# Fitting an antibody to the PABC domain of *Candida glabrata* polyadenylate-binding protein

A surface that mixes charged and nonpolar groups poses a difficult chemical problem: a binder must cover the nonpolar patches while compensating the polar groups that it strips of water. The PABC domain of *Candida glabrata* polyadenylate-binding protein (cytoplasmic and nuclear) presents such a site, with glutamates, lysines, glycines and aromatic rings on neighbouring helices. All structures and binding effects described here come from computation, not experiment.

Target sequence: GFARNGPAANQFYQQKQRQALGEELYKRIFSRTNDEEAAGKITGMILDLPPQEVVPLLENDELFEQHFKEASAAYESFKQ

Starting antibody Fv: VH: QVQLVQSGAEVKKPGSSVKVSCKASGGFFNDFTFSWVRQAPGQGLEYLGEVIPILDKTNYNKKFKGRVTITADKSTSTAYMELSSLRSEDTAVYYCARSLYHEFVRPPYLSYWGQGTMVTVSS VL: DVVMTQSPLSLPVTLGQPASISCRSSQSLLDDFGNNYLNWFQQRPGQSPRRLIYKASIRASGVPDRFSGSGSGTDFTLKISRVEAEDVGVYYCMQDLESPPTFGQGTKLEIK

Co-folded model of the target and the binder:
């Protein structure tokens, strides 16, 4: 039907999926930082990537670790 | 080191106004929402409102309609709350608190709190 | 506004014994992703509030594991497995799903 494929429905659906990705990544990242603000900021940096680059991080630990280390380093430099 | 340092205690007469400051350190000021919560002596916690500096946006508890003004000054990393037309019922400790703001991430709300500012309203 | 109701309002506890505090909301705190936007705060005498739990069950940084949160929808519980002297204070639940965020009345935990 019309509503299934409308532009507003697609953007709303993509926004919700992006928020869901953020919630899942946040849990993993918080378990590493044990710091809520750091975890939120690092997760936000990763979510600035296109969704097609973010989704694989949930299933590929090596790729997750690479992005986590890069975002963490940026966060620490940013705090200075 | 995250710190939210509030201005000192105030004694005010009914009908006047009070403006409380909250100077933030630790992180970039524009990354956070700054919220105000008060606590009357021996009572619970009550949300007043907040400012989201990156959006230049405020939210207010409608209970305080027109009496609360919350602002932020990025150049001094300071949030302010002004309460006008003071009544004796406004006697309370006023807290600022901050939450990380992100468009797609809902981090924990009210993560860090200031030390509180006692405002006493008496005739 | 979402009404948050805590029980009990006063909770005397023997050191080393468990404690349990209930919080009920007037409407569901579940979002579209299955998260419950319910928080627990501790306020020790003379201090600012400190967050213990967010999203009903996740401990904040630095919070001992004797604190745990559970529940979903409208009914939530904070548990302390073994009460210590430093746990004296007032405990508040708070919802942050709907604006304005709202707090329960508080539960005063005392050592008897």
């Amino acid at each position: 039907g019309f509503a299934r494929n409308g532009p507003a429905a697609n953007q709303f659906y993509q926004q919700k999926q992006r928020q869901a990705l953020g919630e899942e990544l946040y849990k993993r990242i918080f378990s590493r930082t044990n710091d809520e603000e750091a975890a939120g900021k690092i997760t936000g940096m990763i979510l600035d990537l296109p969704p097609q680059e973010v989704v694989p991080l949930l299933e590929n630990d090596e790729l997750f670790e690479q992005h986590f280390k890069e975002a963490s380093a940026a966060y620490e430099s940013f705090k200075q | 080191q995250v710190q939210l340092v509030q201005s000192g205690a105030e004694v005010k007469k009914p009908g006047s106004s009070v403006k409380v400051s909250c100077k933030a350190s630790g992180g970039f000021f524009n990354d956070f929402t700054f919220s105000w919560v008060r606590q009357a002596p021996g009572q619970g916690l009550e949300y007043l409102g907040e400012v989201i500096p990156i959006l230049d946006k405020t939210n207010y508890n409608k209970k305080f309609k027109g009496r609360v003004t919350i602002t932020a000054d990025k150049s001094t990393s300071t949030a302010y709350m002004e309460l006008s037309s003071l009544r004796s019922e406004d006697t309370a400790v006023y807290y600022c608190a901050r939450s990380l703001y992100h468009e797609f991430v809902r981090p924990p709300y009210l993560s860090y709190w200031g030390q509180g500012t006692m405002v006493t309203v008496s005739s | 506004d979402v009404v948050m109701t805590q029980s009990p309002l006063s909770l005397p506890v023997t050191l080393g014994q468990p404690a349990s505090i209930s919080c009920r909301s007037s409407q569901s705190l579940l979002d579209d992703f299955g998260n419950n936007y319910l928080n627990w705060f501790q306020q020790r005498p003379g201090q600012s509030p400190r967050r213990l739990i967010y999203k009903a069950s996740i401990r904040a940084s630095g919070v001992p594991d004797r604190f745990s949160g559970s529940g979903s929808g409208t009914d939530f519980t904070l548990k302390i497995s073994r009460v210590e002297a430093e746990d004296v204070g007032v405990y508040y639940c708070m919802q942050d799903l709907e604006s304005p965020p709202t707090f329960g009345q508080g539960t005063k935990l005392e050592i008897k």

Numbering is sequential along each chain. Antibody residues are marked VH or VL, and unmarked residues belong to the target. Initially, CDR-H3 touches both the helix carrying Gln15 and Arg18 and the stretch from Glu36 to Gly44, while salt bridges engage Lys16, Glu23, Glu36, Glu37 and Lys41. Each step modifies the best design so far, called the template, and is compared with it.

## Step 1: VL S61H

VL S61H, in CDR-L2, probably diminishes predicted binding and is not kept. Histidine preserves serine's hydrogen bonds to the Asn34 backbone and Glu36. Any cost may lie elsewhere, since packing on Lys16, Glu36 and Lys41 is reduced.

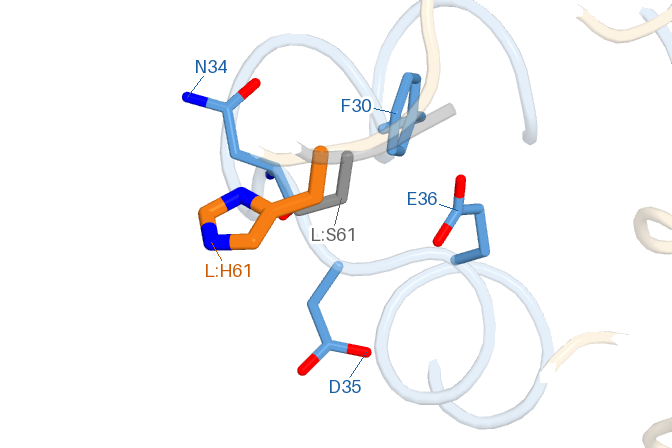
VL S61H is shown with the old side chain in gray, the new in orange, and target Phe30, Asn34, Asp35 and Glu36 in blue. In every panel, a dashed line is a polar contact in that particular model; a bond that most other predictions lack is treated as absent in the text.

## Step 2: VH F104Y and VL D32E

Together, VH F104Y and VL D32E leave predicted binding about the same, so the template stands. In CDR-H3, VH Tyr104 retains Arg18 but loses Gln15. In CDR-L1, the longer VL Glu32 reproduces aspartate's salt bridge to Lys16.

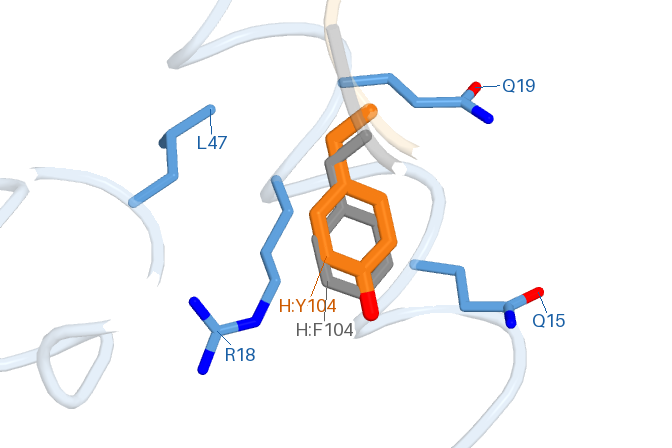
VH F104Y appears beside target Gln15, Arg18, Gln19 and Leu47.

## Step 3: VH F28N, VH F104Y and VL D32E

Predicted binding hardly moves with VH F28N, VH F104Y and VL D32E, and none is adopted. The latter two behave as before. In CDR-H1, asparagine gives up the aromatic contact between VH Phe28 and Phe78, suggesting that this pairing contributes little.

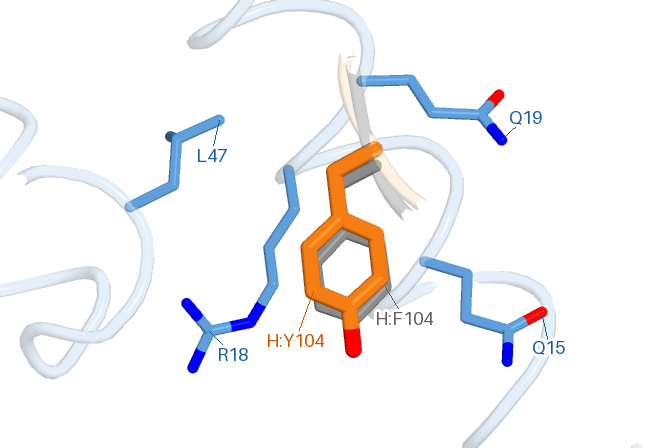
Target Gln15, Arg18, Gln19 and Leu47 are drawn with VH F104Y.

## Step 4: VH F34Y and VL A60S

VH F34Y with VL A60S is predicted, with some doubt, to diminish binding, and both are dropped. Neither ring at VH position 34 holds a steady target contact. VL Ser60 hydrogen-bonds to Glu36, which alanine only grazes, but reduced packing on Gln15, Ala20 and Glu36 may outweigh that bond.

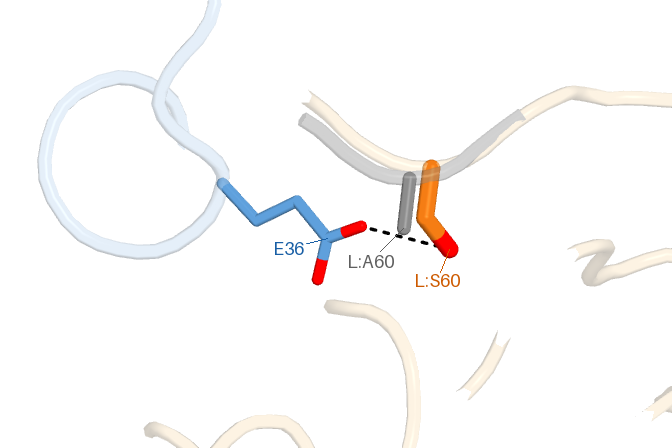
VL A60S is shown with target Glu36.

## Step 5: VH T58A and F104Y

Pairing VH T58A with F104Y has no clear predicted effect on binding, leaving the template in place. Neither threonine nor alanine steadily engages the target from this CDR-H2 position, and VH Tyr104 rests against Gln15 and Arg18 as phenylalanine does.

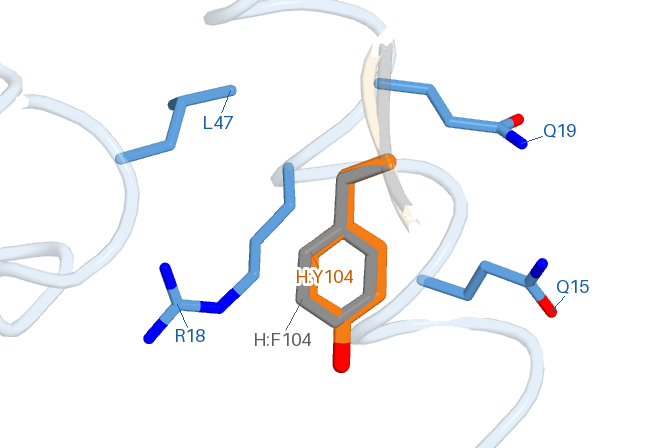
VH F104Y is viewed with target Gln15, Arg18, Gln19 and Leu47.

## Step 6: VH F104Y

Alone, VH F104Y is predicted to boost binding slightly, and it enters the template. The ring still meets Gln15 and Arg18, while VH Asp31 gains packing against Lys41. A hydroxyl may suit these polar surroundings, but no new hydrogen bond explains the benefit, which is not evident in the earlier combinations.

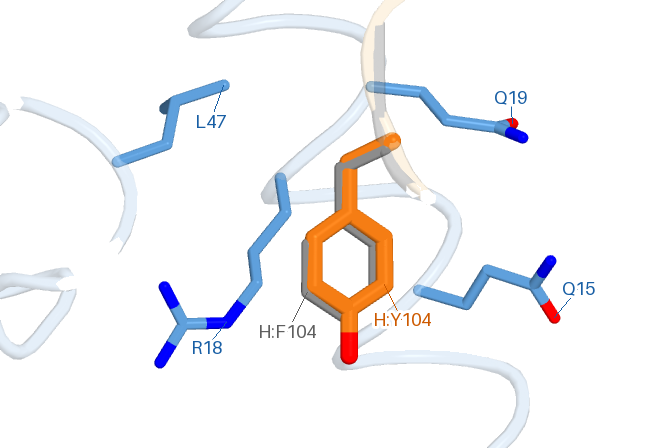
The close-up shows VH F104Y with target Gln15, Arg18, Gln19 and Leu47.

## Step 7: VH F32Y, VH L110I and VL A60D

The combination of VH F32Y, VH L110I and VL A60D is predicted to diminish binding and is discarded. The complex cannot be modelled reliably, so its contacts are unknown. In the template, VH Phe32 rests on Glu37, VH Leu110 has no steady partner, and VL Ala60 brushes Glu36. An aspartate there might repel that glutamate, although no change is isolated.

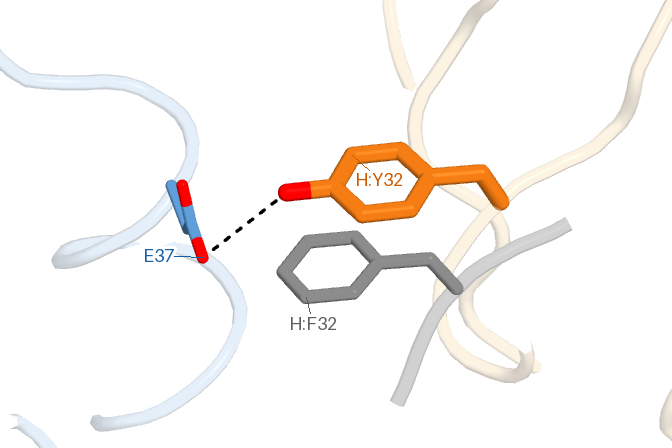
VH F32Y is drawn with target Glu37.

## Step 8: VH F32Y, VH S111K and VL A60S

With VH F32Y, VH S111K and VL A60S, predicted binding stays level and the template is retained. VH Tyr32 adds a hydrogen bond to its packing on Glu37. VH Lys111 grazes Glu36 where serine grazes Glu37, and VL Ser60 scarcely reaches Glu36. The antibody also shifts, and VH Leu100 leaves Gly40 and Lys41 for Glu36, perhaps offsetting the new bond.

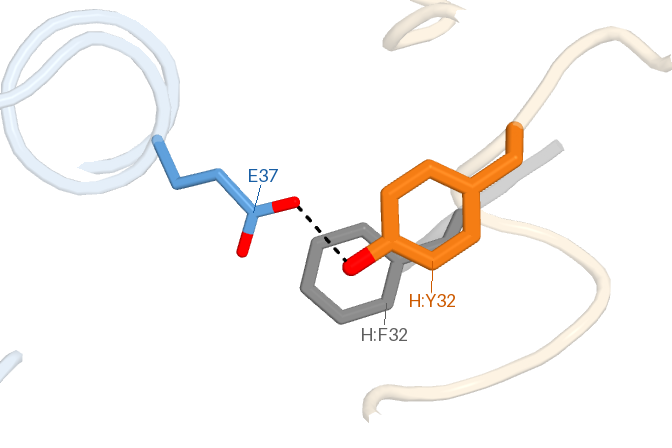
Target Glu37 appears alongside VH F32Y.

## Step 9: VH H102E and V105Q

Two CDR-H3 changes, VH H102E and V105Q, are predicted to diminish binding and are set aside. VH His102 lies against Gly44, whereas glutamate only skims Gly40, Lys41 and Gly44. VH Gln105 keeps valine's contact with Thr43 and adds a hydrogen bond to the Gly40 backbone. Glycines leave the helix backbone exposed, and desolvating a carboxylate there may be costly, though either change could be responsible.

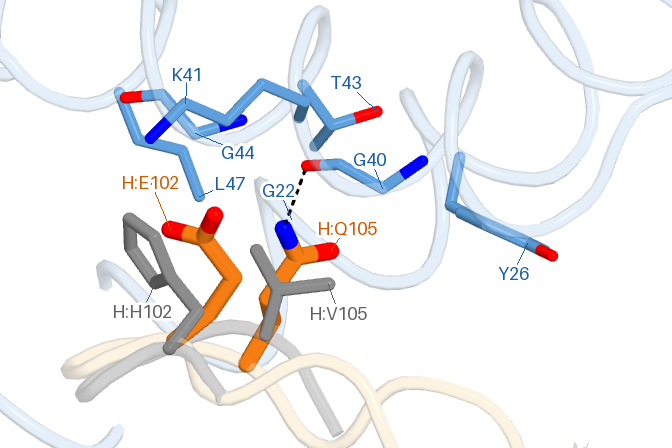
VH V105Q and H102E are shown with target residues including Gly40, Lys41, Thr43 and Gly44.

## Step 10: VH F28N

By itself, VH F28N is essentially neutral for predicted binding and is not retained. Asparagine here takes over the contact with Phe78, so a ring appears unnecessary at this position.

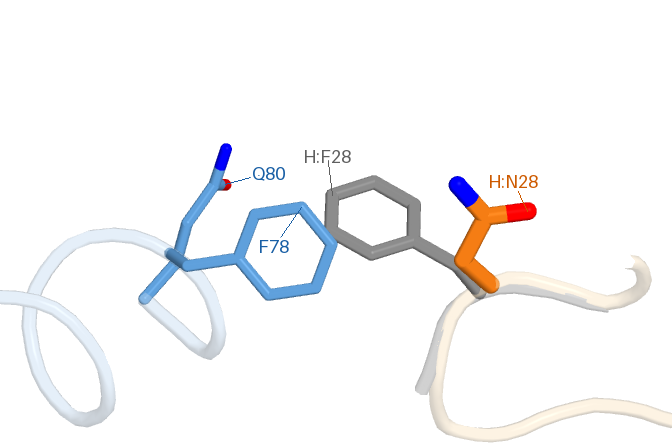
VH F28N appears with target Phe78 and Gln80.

## Step 11: VH F32Y, H102Q and P107M

VH F32Y, H102Q and P107M are predicted to boost binding greatly, and all three join the template. VH Tyr32 again adds a hydrogen bond to Glu37. VH Gln102 trades histidine's Gly44 contact for packing on Gly40 and a hydrogen bond to its backbone. VH Met107 reaches Tyr26 and Gly40, where proline has no steady contact.

VH Tyr104 also gains Gln19 and Leu47, although some packing on Thr43 and elsewhere is lost. A neutral amide and a flexible nonpolar chain plausibly suit the surface around Gly40, but the credit belongs to the three changes jointly.

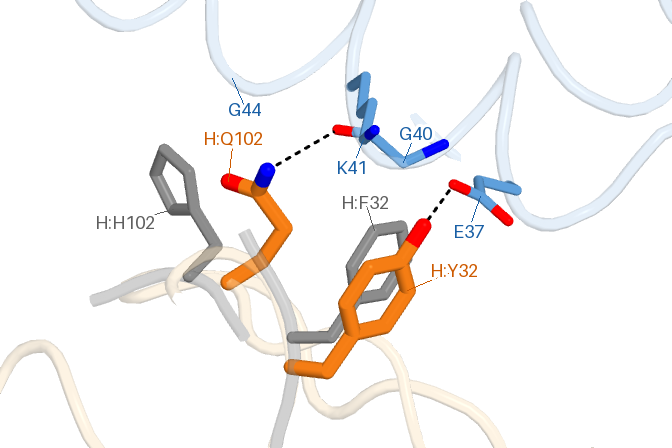
VH H102Q and F32Y are drawn with target Glu37, Gly40, Lys41 and Gly44.

## Step 12: VH T58A, VH R106P and VL Y37W

Binding is predicted to diminish with VH T58A, VH R106P and VL Y37W, so none carries forward. VH Arg106 hydrogen-bonds to Glu23 through its backbone. Proline, which lacks an amide hydrogen, loses that bond and touches Gln19 instead. This may explain the decline, along with the lost bond from VH Gln102 to Gly40. VL Trp37 gives up tyrosine's faint contact with Glu23, and VH Ala58 remains unengaged.

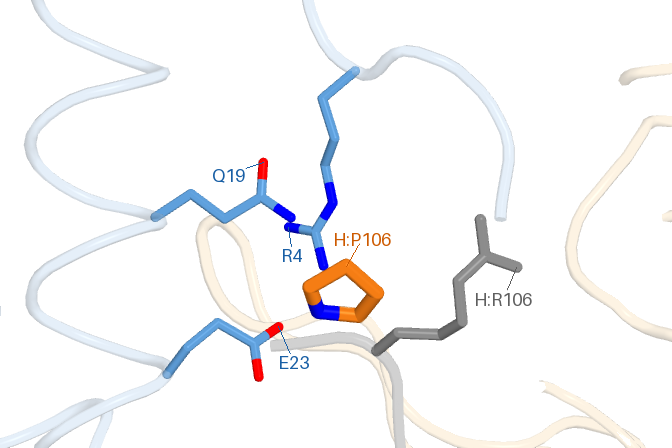
VH R106P is shown with target Arg4, Gln19 and Glu23.

## Step 13: VH S111K and VL D31S

A slight boost in binding is predicted for VH S111K with VL D31S, and both are kept. Unlike serine, VH Lys111 forms a salt bridge with Glu36, which it only approaches in step 8. VL position 31 has no steady contact before or after. Both changes make the antibody less negative, so either could help near the target's glutamates.

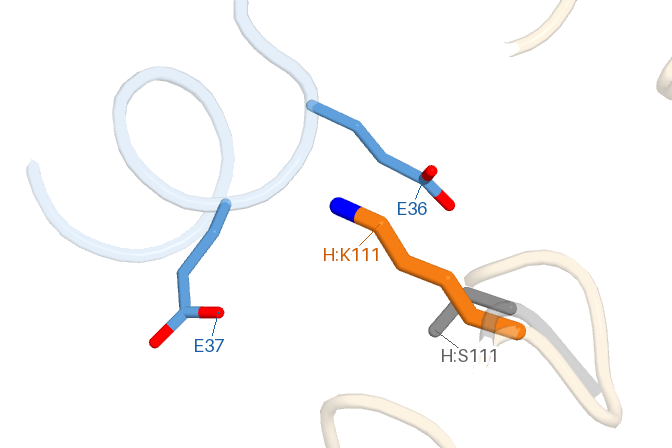
VH S111K appears with target Glu36 and Glu37.

## Step 14: VH F28N and N30L

VH F28N and N30L make little difference to predicted binding, and the template is unchanged. The Phe78 contact disappears, again seeming dispensable, and VH Leu30 finds no steady partner, like the asparagine it replaces.

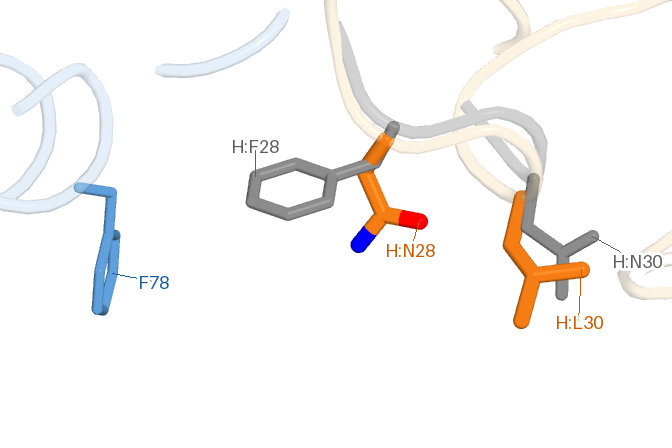
VH F28N and N30L are drawn with target Phe78.

## Step 15: VH Y32E, VH R106N and VL F33K

VH Y32E, VH R106N and VL F33K are predicted to diminish binding sharply and are rejected. No dependable model of the complex emerges, so only the old contacts offer clues. VH Tyr32 hydrogen-bonds to Glu37 and Lys41, and a glutamate there might repel Glu37. Lysine removes the VL Phe33 ring that covers Gln19, Ala20 and Glu23. VH Asn106 could in principle preserve the backbone bond to Glu23, but the effects cannot be separated.

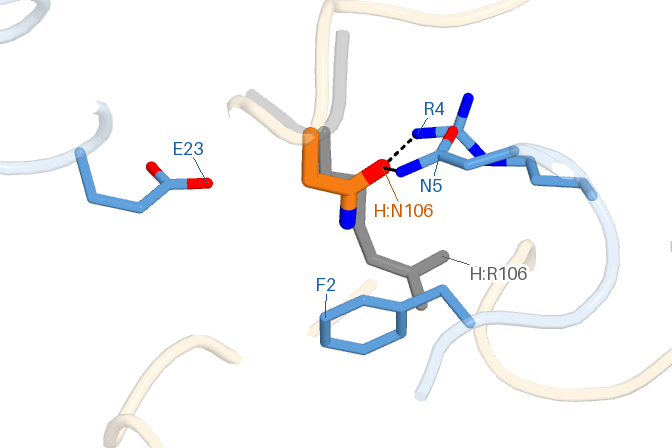
VH R106N is shown with target Phe2, Arg4, Asn5 and Glu23.

## Step 16: VH Q102H, Y104W and R106K

Predicted binding holds roughly steady under VH Q102H, Y104W and R106K, which are not adopted. VH His102 packs against Gly40 and bonds to its backbone, whereas glutamine only brushes it in this template. VH Trp104 retains Gln15, Arg18 and Leu47 but loses Gln19, and VH Lys106 keeps the backbone bond to Glu23. Each replacement seems to conserve the relevant chemistry.

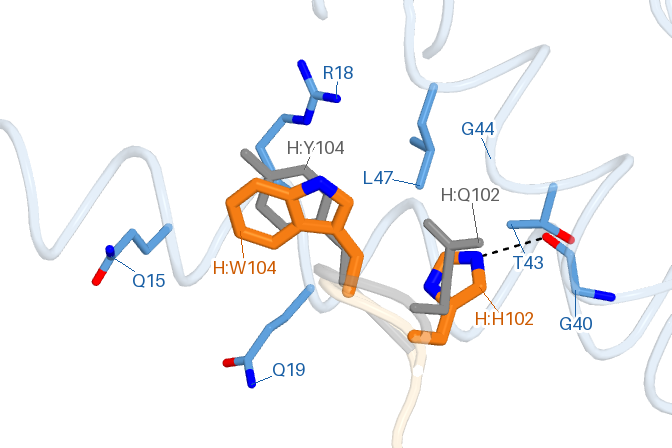
VH Y104W and Q102H appear with target residues including Gln15, Arg18, Gly40 and Leu47.

## The resulting design and what the site favors

The best design, from step 13, carries VH F32Y, H102Q, F104Y, P107M and S111K with VL D31S. It is predicted to bind far better than the starting antibody, through a confidently modelled interface.

Final sequence: VH: QVQLVQSGAEVKKPGSSVKVSCKASGGFFNDYTFSWVRQAPGQGLEYLGEVIPILDKTNYNKKFKGRVTITADKSTSTAYMELSSLRSEDTAVYYCARSLYQEYVRMPYLKYWGQGTMVTVSS VL: DVVMTQSPLSLPVTLGQPASISCRSSQSLLSDFGNNYLNWFQQRPGQSPRRLIYKASIRASGVPDRFSGSGSGTDFTLKISRVEAEDVGVYYCMQDLESPPTFGQGTKLEIK

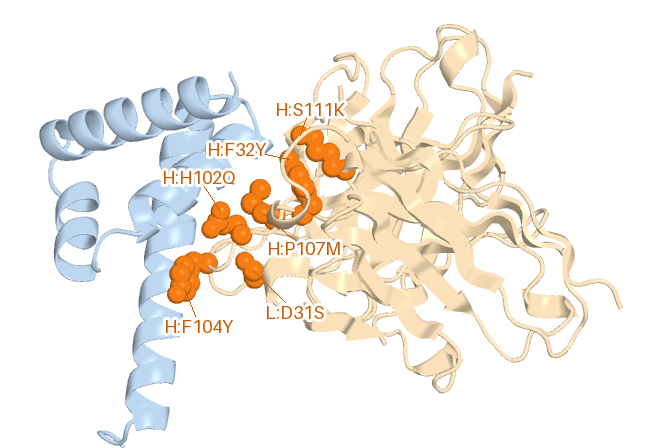
The final complex shows the target in pale blue and the antibody in pale orange, with side chains that differ from the start as orange spheres.

The predictions favor an interface centred on CDR-H3. Aromatic rings at VH 104 and VL 33 cover the helix around Gln19, while nonpolar VH Leu100, VH Val105 and VH Met107 cover the surface around Tyr26 and Gly40. VH 102 accommodates glutamine or histidine, both hydrogen-bond donors, and VH 106 appears to need a backbone NH for Glu23. The charged patch is best met by VH Tyr32 at Glu37, VH Asp31 at Lys41, and VH Lys111 with VL Arg51 at Glu36. The ring at VH 28 seems optional.

The predictions disfavor designs with acidic residues at VH 32, VH 102 or VL 60, proline at VH 106, or lysine at VL 33, although each of these warnings rests on changes made in combination.